User: My target is the flagellar protein FlgN from a Rhodospirillaceae bacterium: MTEPRLVIENFVDTMTQLMELLTAETNILNNNNYNELEPIQTRKLHLSKAYEDAQRKLQEQQNSLDCLNEDERQDLRDLYKKFRGVLSENMIVLRGSHDATERVIELVIDAVKKERGSQTQSIPAFKARPQGYKAYASA
My starting design is a nanobody: DVQLQESGGGLVQAGGSLRLSCAASGSGIEPDYAGWWRQAPGKEREFVARIHSKNFTFLADSVKGRFTISIDSAENTLALQMNRLKPEDTAVYYCFAFVRQQYWGQGTQVTVSS

Predicted structure:
């Protein structure tokens, strides 16, 4: 049995590190600095895995929470709530960035079709943005 | 905008103690978490300590048992108590805080002589 306090501390540590990285990613996306996304993807993958492992460990040893007093439990709940907010905002910004890119591609395709006088839609242009950055889905 | 200012650095002999402080000015928004990083000459910046919600602290393995991180919420300052200092603790120490984005101080020099 892993030390109860250590289980919780590892959960908080991985959550905090992931929260910091997700906030940085959200700021990158909001400022349209997309060239800064690639350097963080490997770290994001590793932190997401570490967080998932820590969360699973806490679920397996839920009585680890018994080592916390009421004040500590409240702090943990507030931390987790903050993390879920950061994650939710990050997911919204990621989705919005992807959707905006696809709409621009569609407008360009439509404009090209009007020049040729054809009403047949061209092949969707999936070359403009690889789906790889969506594949790194965080916790 | 938040501005962070470190203080309390200096020269100390091995085995000695120093207390670093980090004061925040600007927005007045209480940070979600805060901490310290350090950078020794010729090395990459390294994590030292982080504090979240007063009750949860995280320390690098190299400083566990020697350093303590705390928050004085009345003064809105972050403190790093450094005991049993070693020459390898010599570095510029930077405070950081997260308040909707990450903020860094300018750094304070800590030199530990043998």
């Amino acid at each position: 049995m892993t030390e109860p306090r250590l289980v919780i501390e590892n959960f908080v540590d991985t959550m905090t590190q992931l929260m910091e990285l997700l906030t940085a990613e959200t700021n990158i996306l909001n400022n349209n600095n997309y060239n800064e996304l690639e350097p963080i993807q490997t770290r994001k993958l590793h932190l997401s895995k570490a967080y998932e492992d820590a969360q699973r460990k806490l679920q397996e040893q839920q009585n680890s929470l018994d080592c916390l007093n009421e004040d500590e439990r409240q702090d943990l709940r507030d931390l987790y709530k903050k993390f879920r907010g950061v994650l939710s905002e990050n997911m919204i910004v990621l989705r919005g960035s992807h959707d905006a890119t696809e709409r621009v591609i569609e407008l360009v395709i439509d404009a090209v079709k009007k020049e040729r006088g054809s009403q047949t839609q061209s092949i969707p242009a999936f070359k403009a943005r690889p789906q790889g950055y969506k594949a790194y889905a965080s916790a | 905008d938040v501005q962070l200012q470190e203080s309390g650095g200096g020269l100390v002999q091995a085995g000695g103690s120093l207390r670093l402080s980090c004061a925040a000015s600007g927005s007045g928004i209480e940070p979600d978490y805060a901490g310290w990083w350090r950078q020794a000459p010729g090395k990459e910046r390294e994590f030292v300590a982080r504090i979240h919600s007063k009750n949860f602290t995280f320390l690098a393995d190299s400083v566990k048992g020697r350093f303590t991180i705390s928050i004085d919420s009345a003064e809105n300052t972050l403190a790093l108590q450094m005991n049993r200092l070693k020459p390898e603790d010599t570095a510029v120490y930077y405070c950081f805080a997260f308040v909707r984005q990450q903020y860094w101080g300018q750094g304070t020099q800590v030199t530990v002589s043998s």
How does it sit on the target?

Model: It lies against a helical face. All structures and outcomes here are computed, by comparing predicted interfaces, and none is measured. Nanobody numbering is sequential along the chain.

In CDR1, D32 forms a salt bridge with target K82, while Y33 rests on target T16 and E20, hydrogen bonding to the latter. In CDR2, R50 pairs with target D13, F58 leans on that same aspartate, and S53 lies against target D75 and L79. N55 hydrogen bonds to target D71 and D75 and makes a backbone hydrogen bond with target R5. F56 nestles among target I8, V12, L76 and L79, also touching E72 and D75. In CDR3, F98 meets target T23, and Q102 hydrogen bonds to target E20.

User: Taking that as the baseline, does N55->V compromise binding?

Model: Yes, it is predicted to. The asparagine links CDR2 to target R5, D71 and D75, and with valine the candidate has no reliable placement. Valine cannot make side-chain hydrogen bonds, which probably matters beside these acidic residues. The baseline stays.

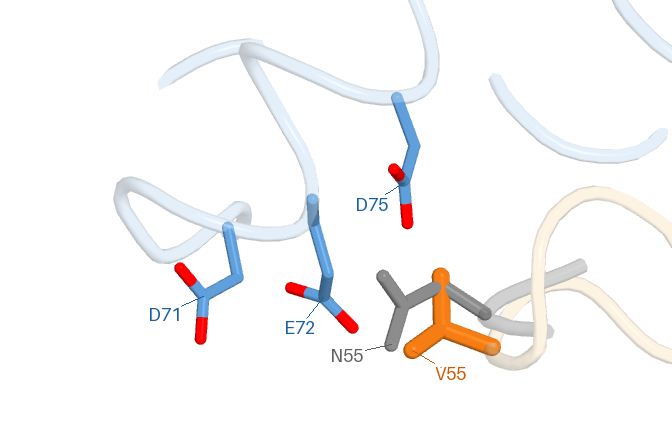
N55->V beside target D71, E72 and D75, with the old side chain gray, the new one orange and target residues blue. Only one of the repeated predictions is pictured each time, with dashes for its possible hydrogen bonds; a bond that most other predictions lack is treated as absent in the text.

User: Tell me what F58->K/Q102->K does to affinity for the target.

Model: It raises predicted affinity. In CDR2, K58 keeps the phenylalanine's contact with target D13 and adds a salt bridge. In CDR3, K102 turns the glutamine's hydrogen bond with target E20 into a salt bridge. S53 also gains a hydrogen bond to target D75, while F56 loses touch with target E72. Positive charges plausibly suit this acidic face, though the credit cannot be divided between the replacements. Both enter the baseline.

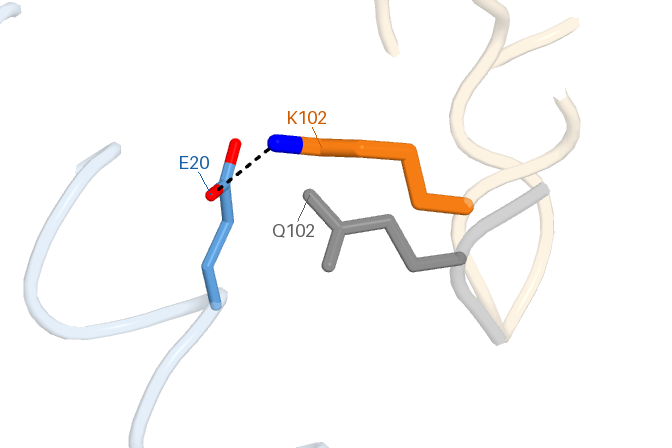
Q102->K with target E20.

User: What does P31->I do to binding?

Model: It weakens predicted binding, so the proline stays. Either residue at this CDR1 position only grazes target K82, and the contacts don't explain the loss. Proline's rigid backbone may help shape the loop.

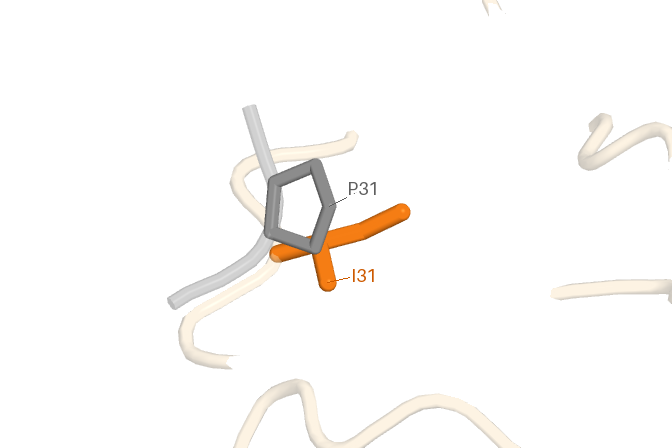
P31->I, with no target residue near enough to draw.

User: Is binding gained or reduced with Y33->E/F56->L?

Model: Neither; it is predicted to be about the same, although the nanobody shifts. Y33 covers target T16, M19 and E20, whereas E33 keeps only T16 and brings a negative charge near E20. L56 holds target D75 and L76 and picks up E72, but misses I8 and V12. S53 loses its hydrogen bond to target D75, and N55 loses those to target R5 and D71. New packing, of N55 on target D71 and K58 on target E9, may compensate. Neither replacement is kept.

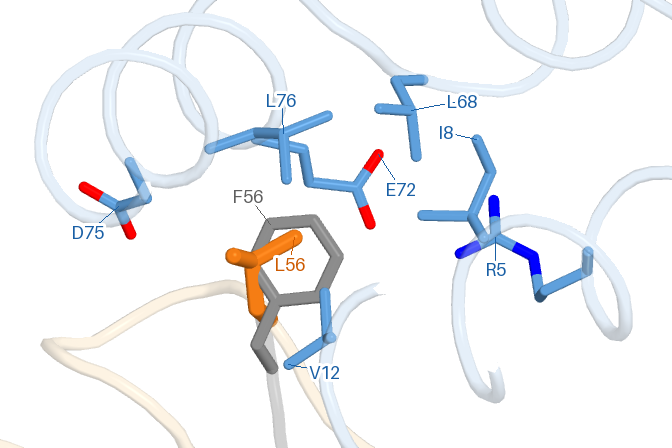
F56->L among target R5, I8, V12, L68, E72, D75 and L76.

User: Estimate whether K102->N improves, impairs or maintains binding.

Model: It likely impairs it, going by the prediction. The lysine's salt bridge with target E20 gives way to a glancing contact. Asparagine is shorter and neutral, suggesting that reach, charge or both matter here. K102 remains.

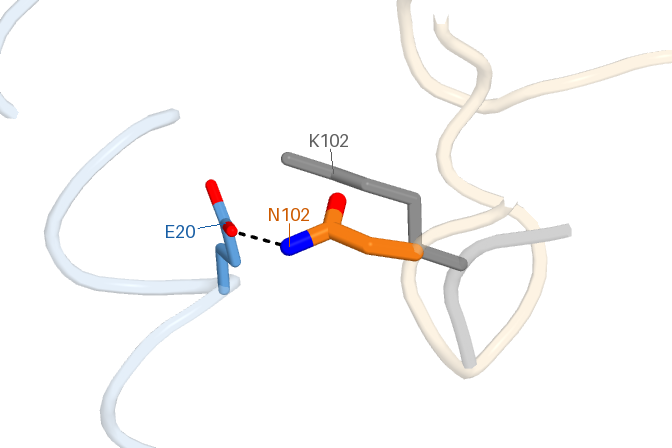
K102->N with target E20.

User: Predict the consequence of D32->L for target engagement.

Model: Probably no real change in modelled engagement. Leucine still lies against target K82 but cannot form the aspartate's salt bridge, and N55 loses its backbone hydrogen bond to target R5. Nonpolar contact with the lysine's long side chain may be enough in this candidate. The baseline keeps D32.

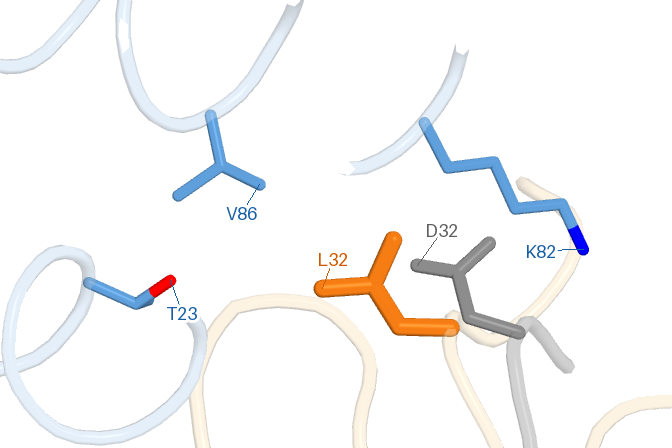
D32->L near target T23, K82 and V86.

User: Does K102->P compromise binding relative to the baseline?

Model: Yes, the prediction is weaker binding. Proline makes no lasting contact where lysine pairs with target E20. K58 also loses its salt bridge to target D13, although R50 gains contact with target Q17. As with asparagine, losing the charge pair at E20 is a likely cause, and proline may constrain CDR3 as well. The baseline is unchanged.

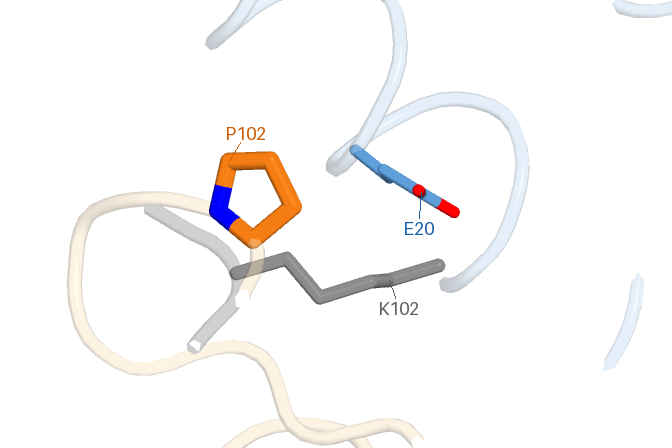
K102->P with target E20.

User: Tell me what F56->N does to affinity.

Model: It lowers predicted affinity sharply. The ring sits against target I8, V12, D75 and L76, and with asparagine no dependable binding arrangement emerges. Since the candidate containing L56 holds up, this mostly nonpolar patch seems to need a hydrophobic side chain, though not necessarily an aromatic one. F56 stays.

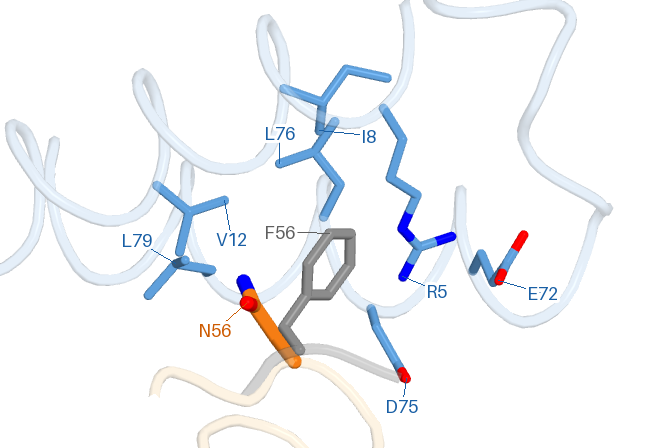
F56->N, overlaid on the baseline's pose, among target R5, I8, V12, E72, D75, L76 and L79.

User: What does V99->A do to binding?

Model: It strengthens predicted binding. Neither valine nor alanine makes steady contact with the target, but their CDR3 neighbors gain: F98 now reaches target M19, and R100 forms a salt bridge with target E89. The smaller side chain may let the loop settle more favorably. A99 joins the baseline.

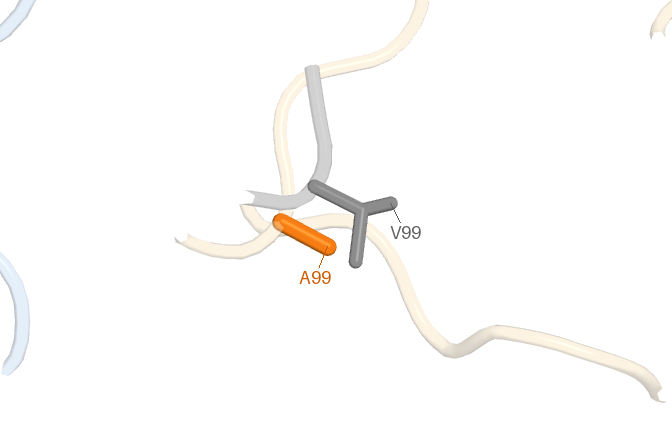
V99->A, with no target residue close enough to show.

User: Is binding gained or reduced with R100->L?

Model: Reduced, in the prediction. Leucine gives up the salt bridge with target E89 and merely brushes target T23 and N27. Packing is lost between Y33 and target M19, R50 and target T16, and H52 and target L79. It is gained between D32 and target M19, F56 and target L68, and K102 and target E20. The missing charge pair is a plausible cause of the net loss, and R100 is retained.

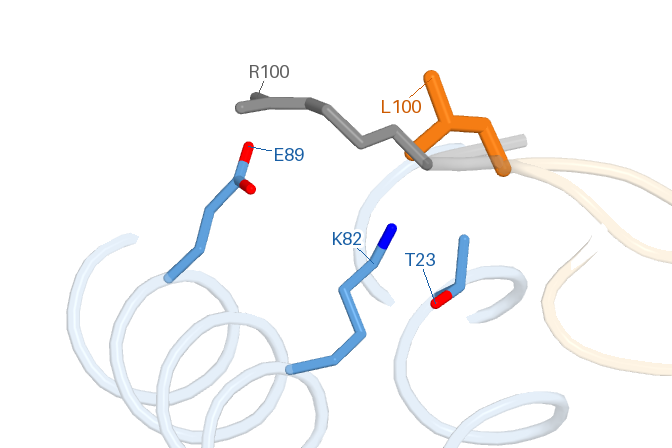
R100->L with target T23, K82 and E89.

User: Estimate whether D32->G/N55->Q improves, impairs or maintains binding.

Model: It likely impairs it, by a large predicted margin. Glycine loses the salt bridge and hardly meets target K82. Glutamine still touches target E72 but makes none of the asparagine's hydrogen bonds to target R5, D71 and D75, perhaps because its extra length misplaces the amide. F56 gains target L68 and E72, while Y33, R50 and H52 each lose packing. Either replacement could be responsible, and neither is kept.

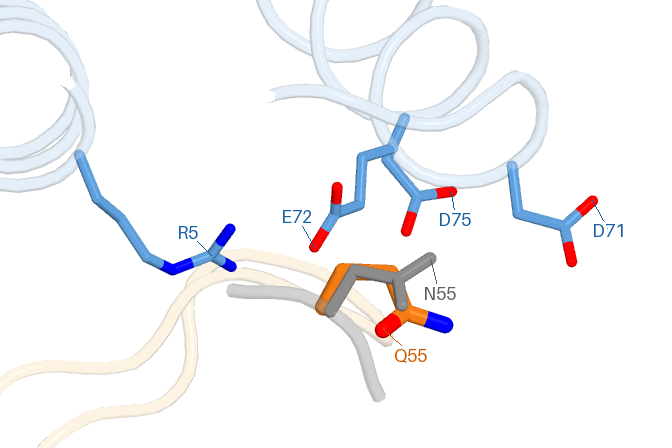
N55->Q with target R5, D71, E72 and D75.

User: Predict the consequence of Y33->F for target engagement.

Model: Probably stronger engagement, as modelled. Phenylalanine covers target T16, M19 and E20 just as tyrosine does, but without the hydrogen bond to E20. The contacts alone don't explain a gain. Possibly the hydroxyl costs more to strip of water than its bond repays, especially as K102 already partners that glutamate. F33 goes into the baseline.

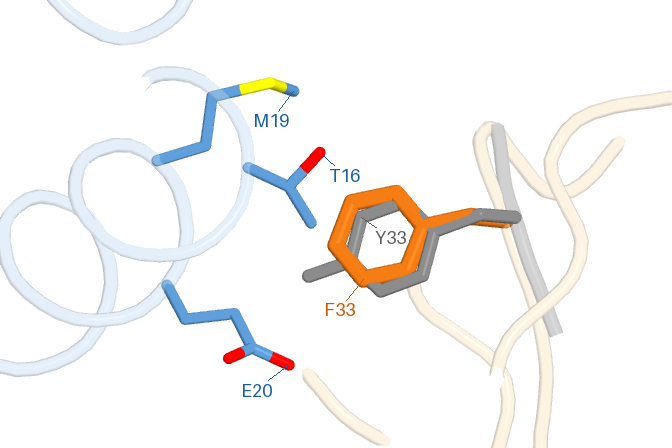
Y33->F against target T16, M19 and E20.

User: Does D32->L/F98->L compromise binding?

Model: Yes, severely, according to the prediction. D32 pairs with target K82 and F98 spans target M19, E20 and T23, but neither leucine keeps a stable contact. The nanobody moves, with F33 coming off target E20 and R50 off target T16. This candidate cannot show how much each replacement contributes, and the baseline stands.

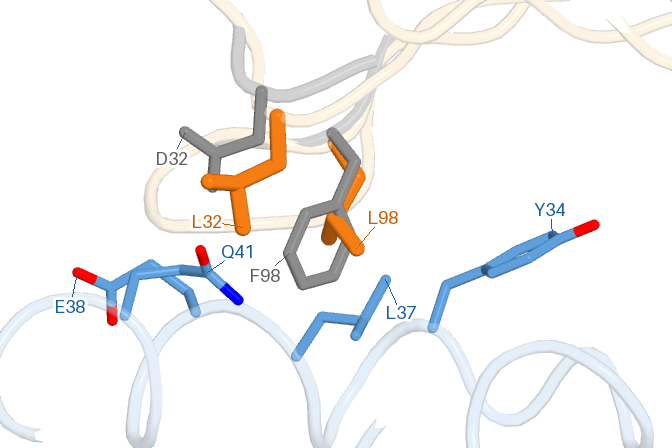
D32->L/F98->L, with the earlier binder overlaid on the new pose, near target Y34, L37, E38 and Q41.

User: Tell me what D32->T/F33->R does to affinity.

Model: It lowers predicted affinity greatly. Threonine trades the salt bridge with target K82 for contact with target M19. Arginine keeps target T16 but loses the ring's contact with M19 and E20, and forms no salt bridge in return. In the shifted pose, H52 leaves target L79 for V12 and D13, R50 loses target T16, and F98 loses target M19. Disturbing both CDR1 contacts may be too much for the interface, so neither replacement carries forward.

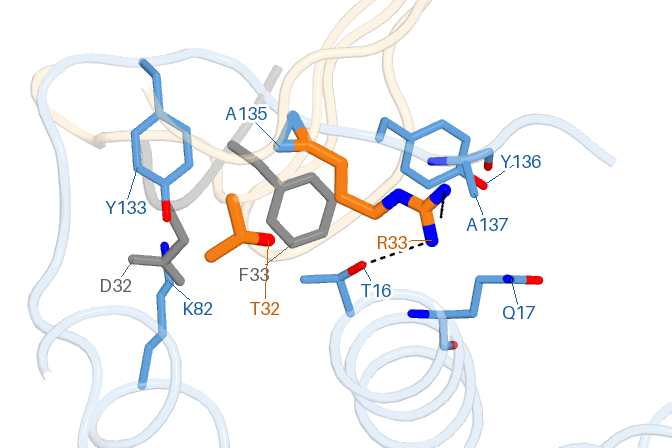
D32->T/F33->R with target T16, Q17, K82, Y133, A135, Y136 and A137.

User: What does D32->L alone do to binding on the current baseline?

Model: It weakens predicted binding drastically. Without the aspartate that pairs with target K82, the candidate has no trustworthy pose. The same replacement is tolerated before V99->A and Y33->F are added, so its effect appears to depend on the surrounding design. It could also account for the drop with D32->L/F98->L, leaving the effect of L98 unresolved. D32 stays.

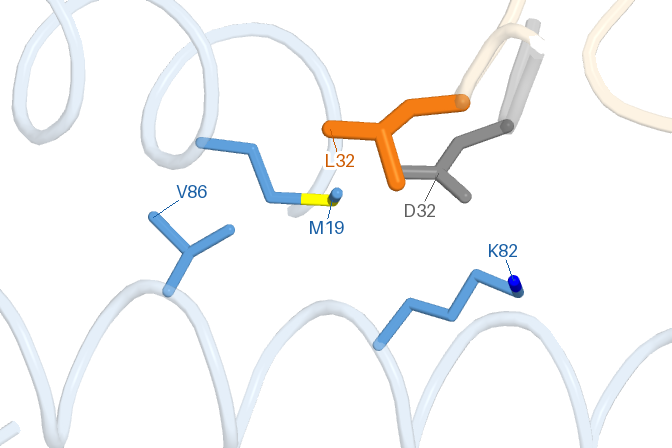
D32->L, superimposed on the baseline's pose, near target M19, K82 and V86.

User: Is binding gained or reduced with H52->V?

Model: Gained, in the prediction. This CDR2 histidine hydrogen bonds to target T16 and rests against T16 and L79, whereas valine keeps only L79. Meanwhile F56 adds target L68 and E72, and K102 packs against target E20. A compact nonpolar side chain may suit the leucine and let the neighboring residues fit more closely. V52 is carried forward.

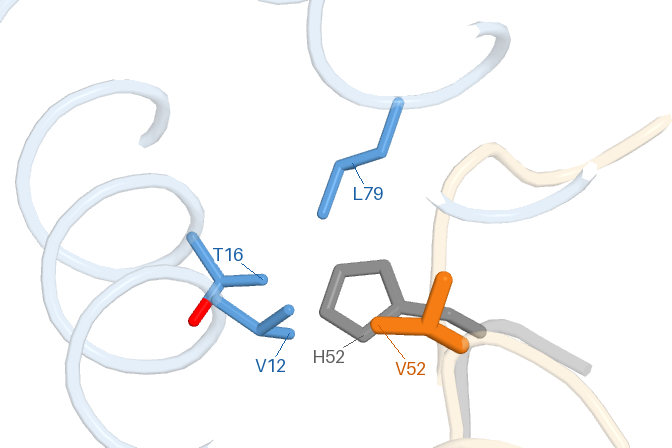
H52->V with target V12, T16 and L79.

User: Which design comes out best overall?

Model: The one carrying Y33->F/H52->V/F58->K/V99->A/Q102->K. Its modelled interface is confident, and its predicted binding is far better than the starting design's.

Its sequence is: DVQLQESGGGLVQAGGSLRLSCAASGSGIEPDFAGWWRQAPGKEREFVARIVSKNFTKLADSVKGRFTISIDSAENTLALQMNRLKPEDTAVYYCFAFARQKYWGQGTQVTVSS

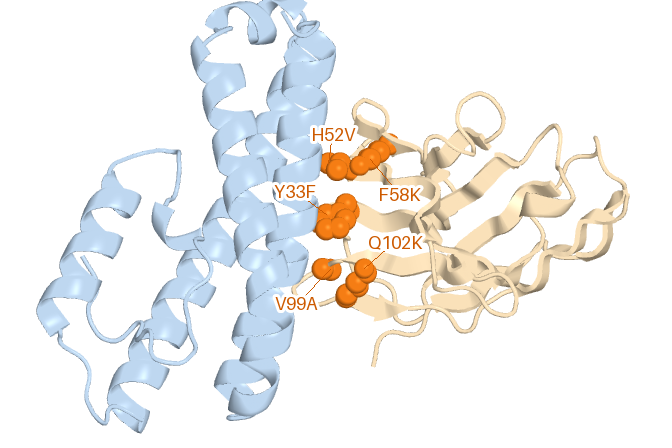
The final complex, with the target pale blue, the binder pale orange and side chains that differ from the start as orange spheres.

User: So what does this target want from a binder?

Model: The predictions favor hydrophobic contacts surrounded by matched charges. On the binder, F56 covers the patch around target I8, V12, L68 and L76, and compact V52 meets target L79. The rings of F33 and F98 lie along the helix bearing target T16, M19, E20 and T23.

Long, positive side chains suit the target's acids: R50 and K58 at D13, K102 at E20, and R100 at E89. Binder D32 answers target K82, and binder N55 supplies hydrogen bonds to target D75 and R5. Just off the interface, the predictions prefer proline to isoleucine at binder position 31, and alanine to valine at 99.

They argue against a small polar residue at 56, valine at 55, and neutral replacements for R100 or K102. Giving up D32 is also risky, since a replacement tolerated in one design can be costly in another. Not every hydrogen bond is worth keeping, though: predicted binding improves when those from Y33 and H52 give way to nonpolar contact alone.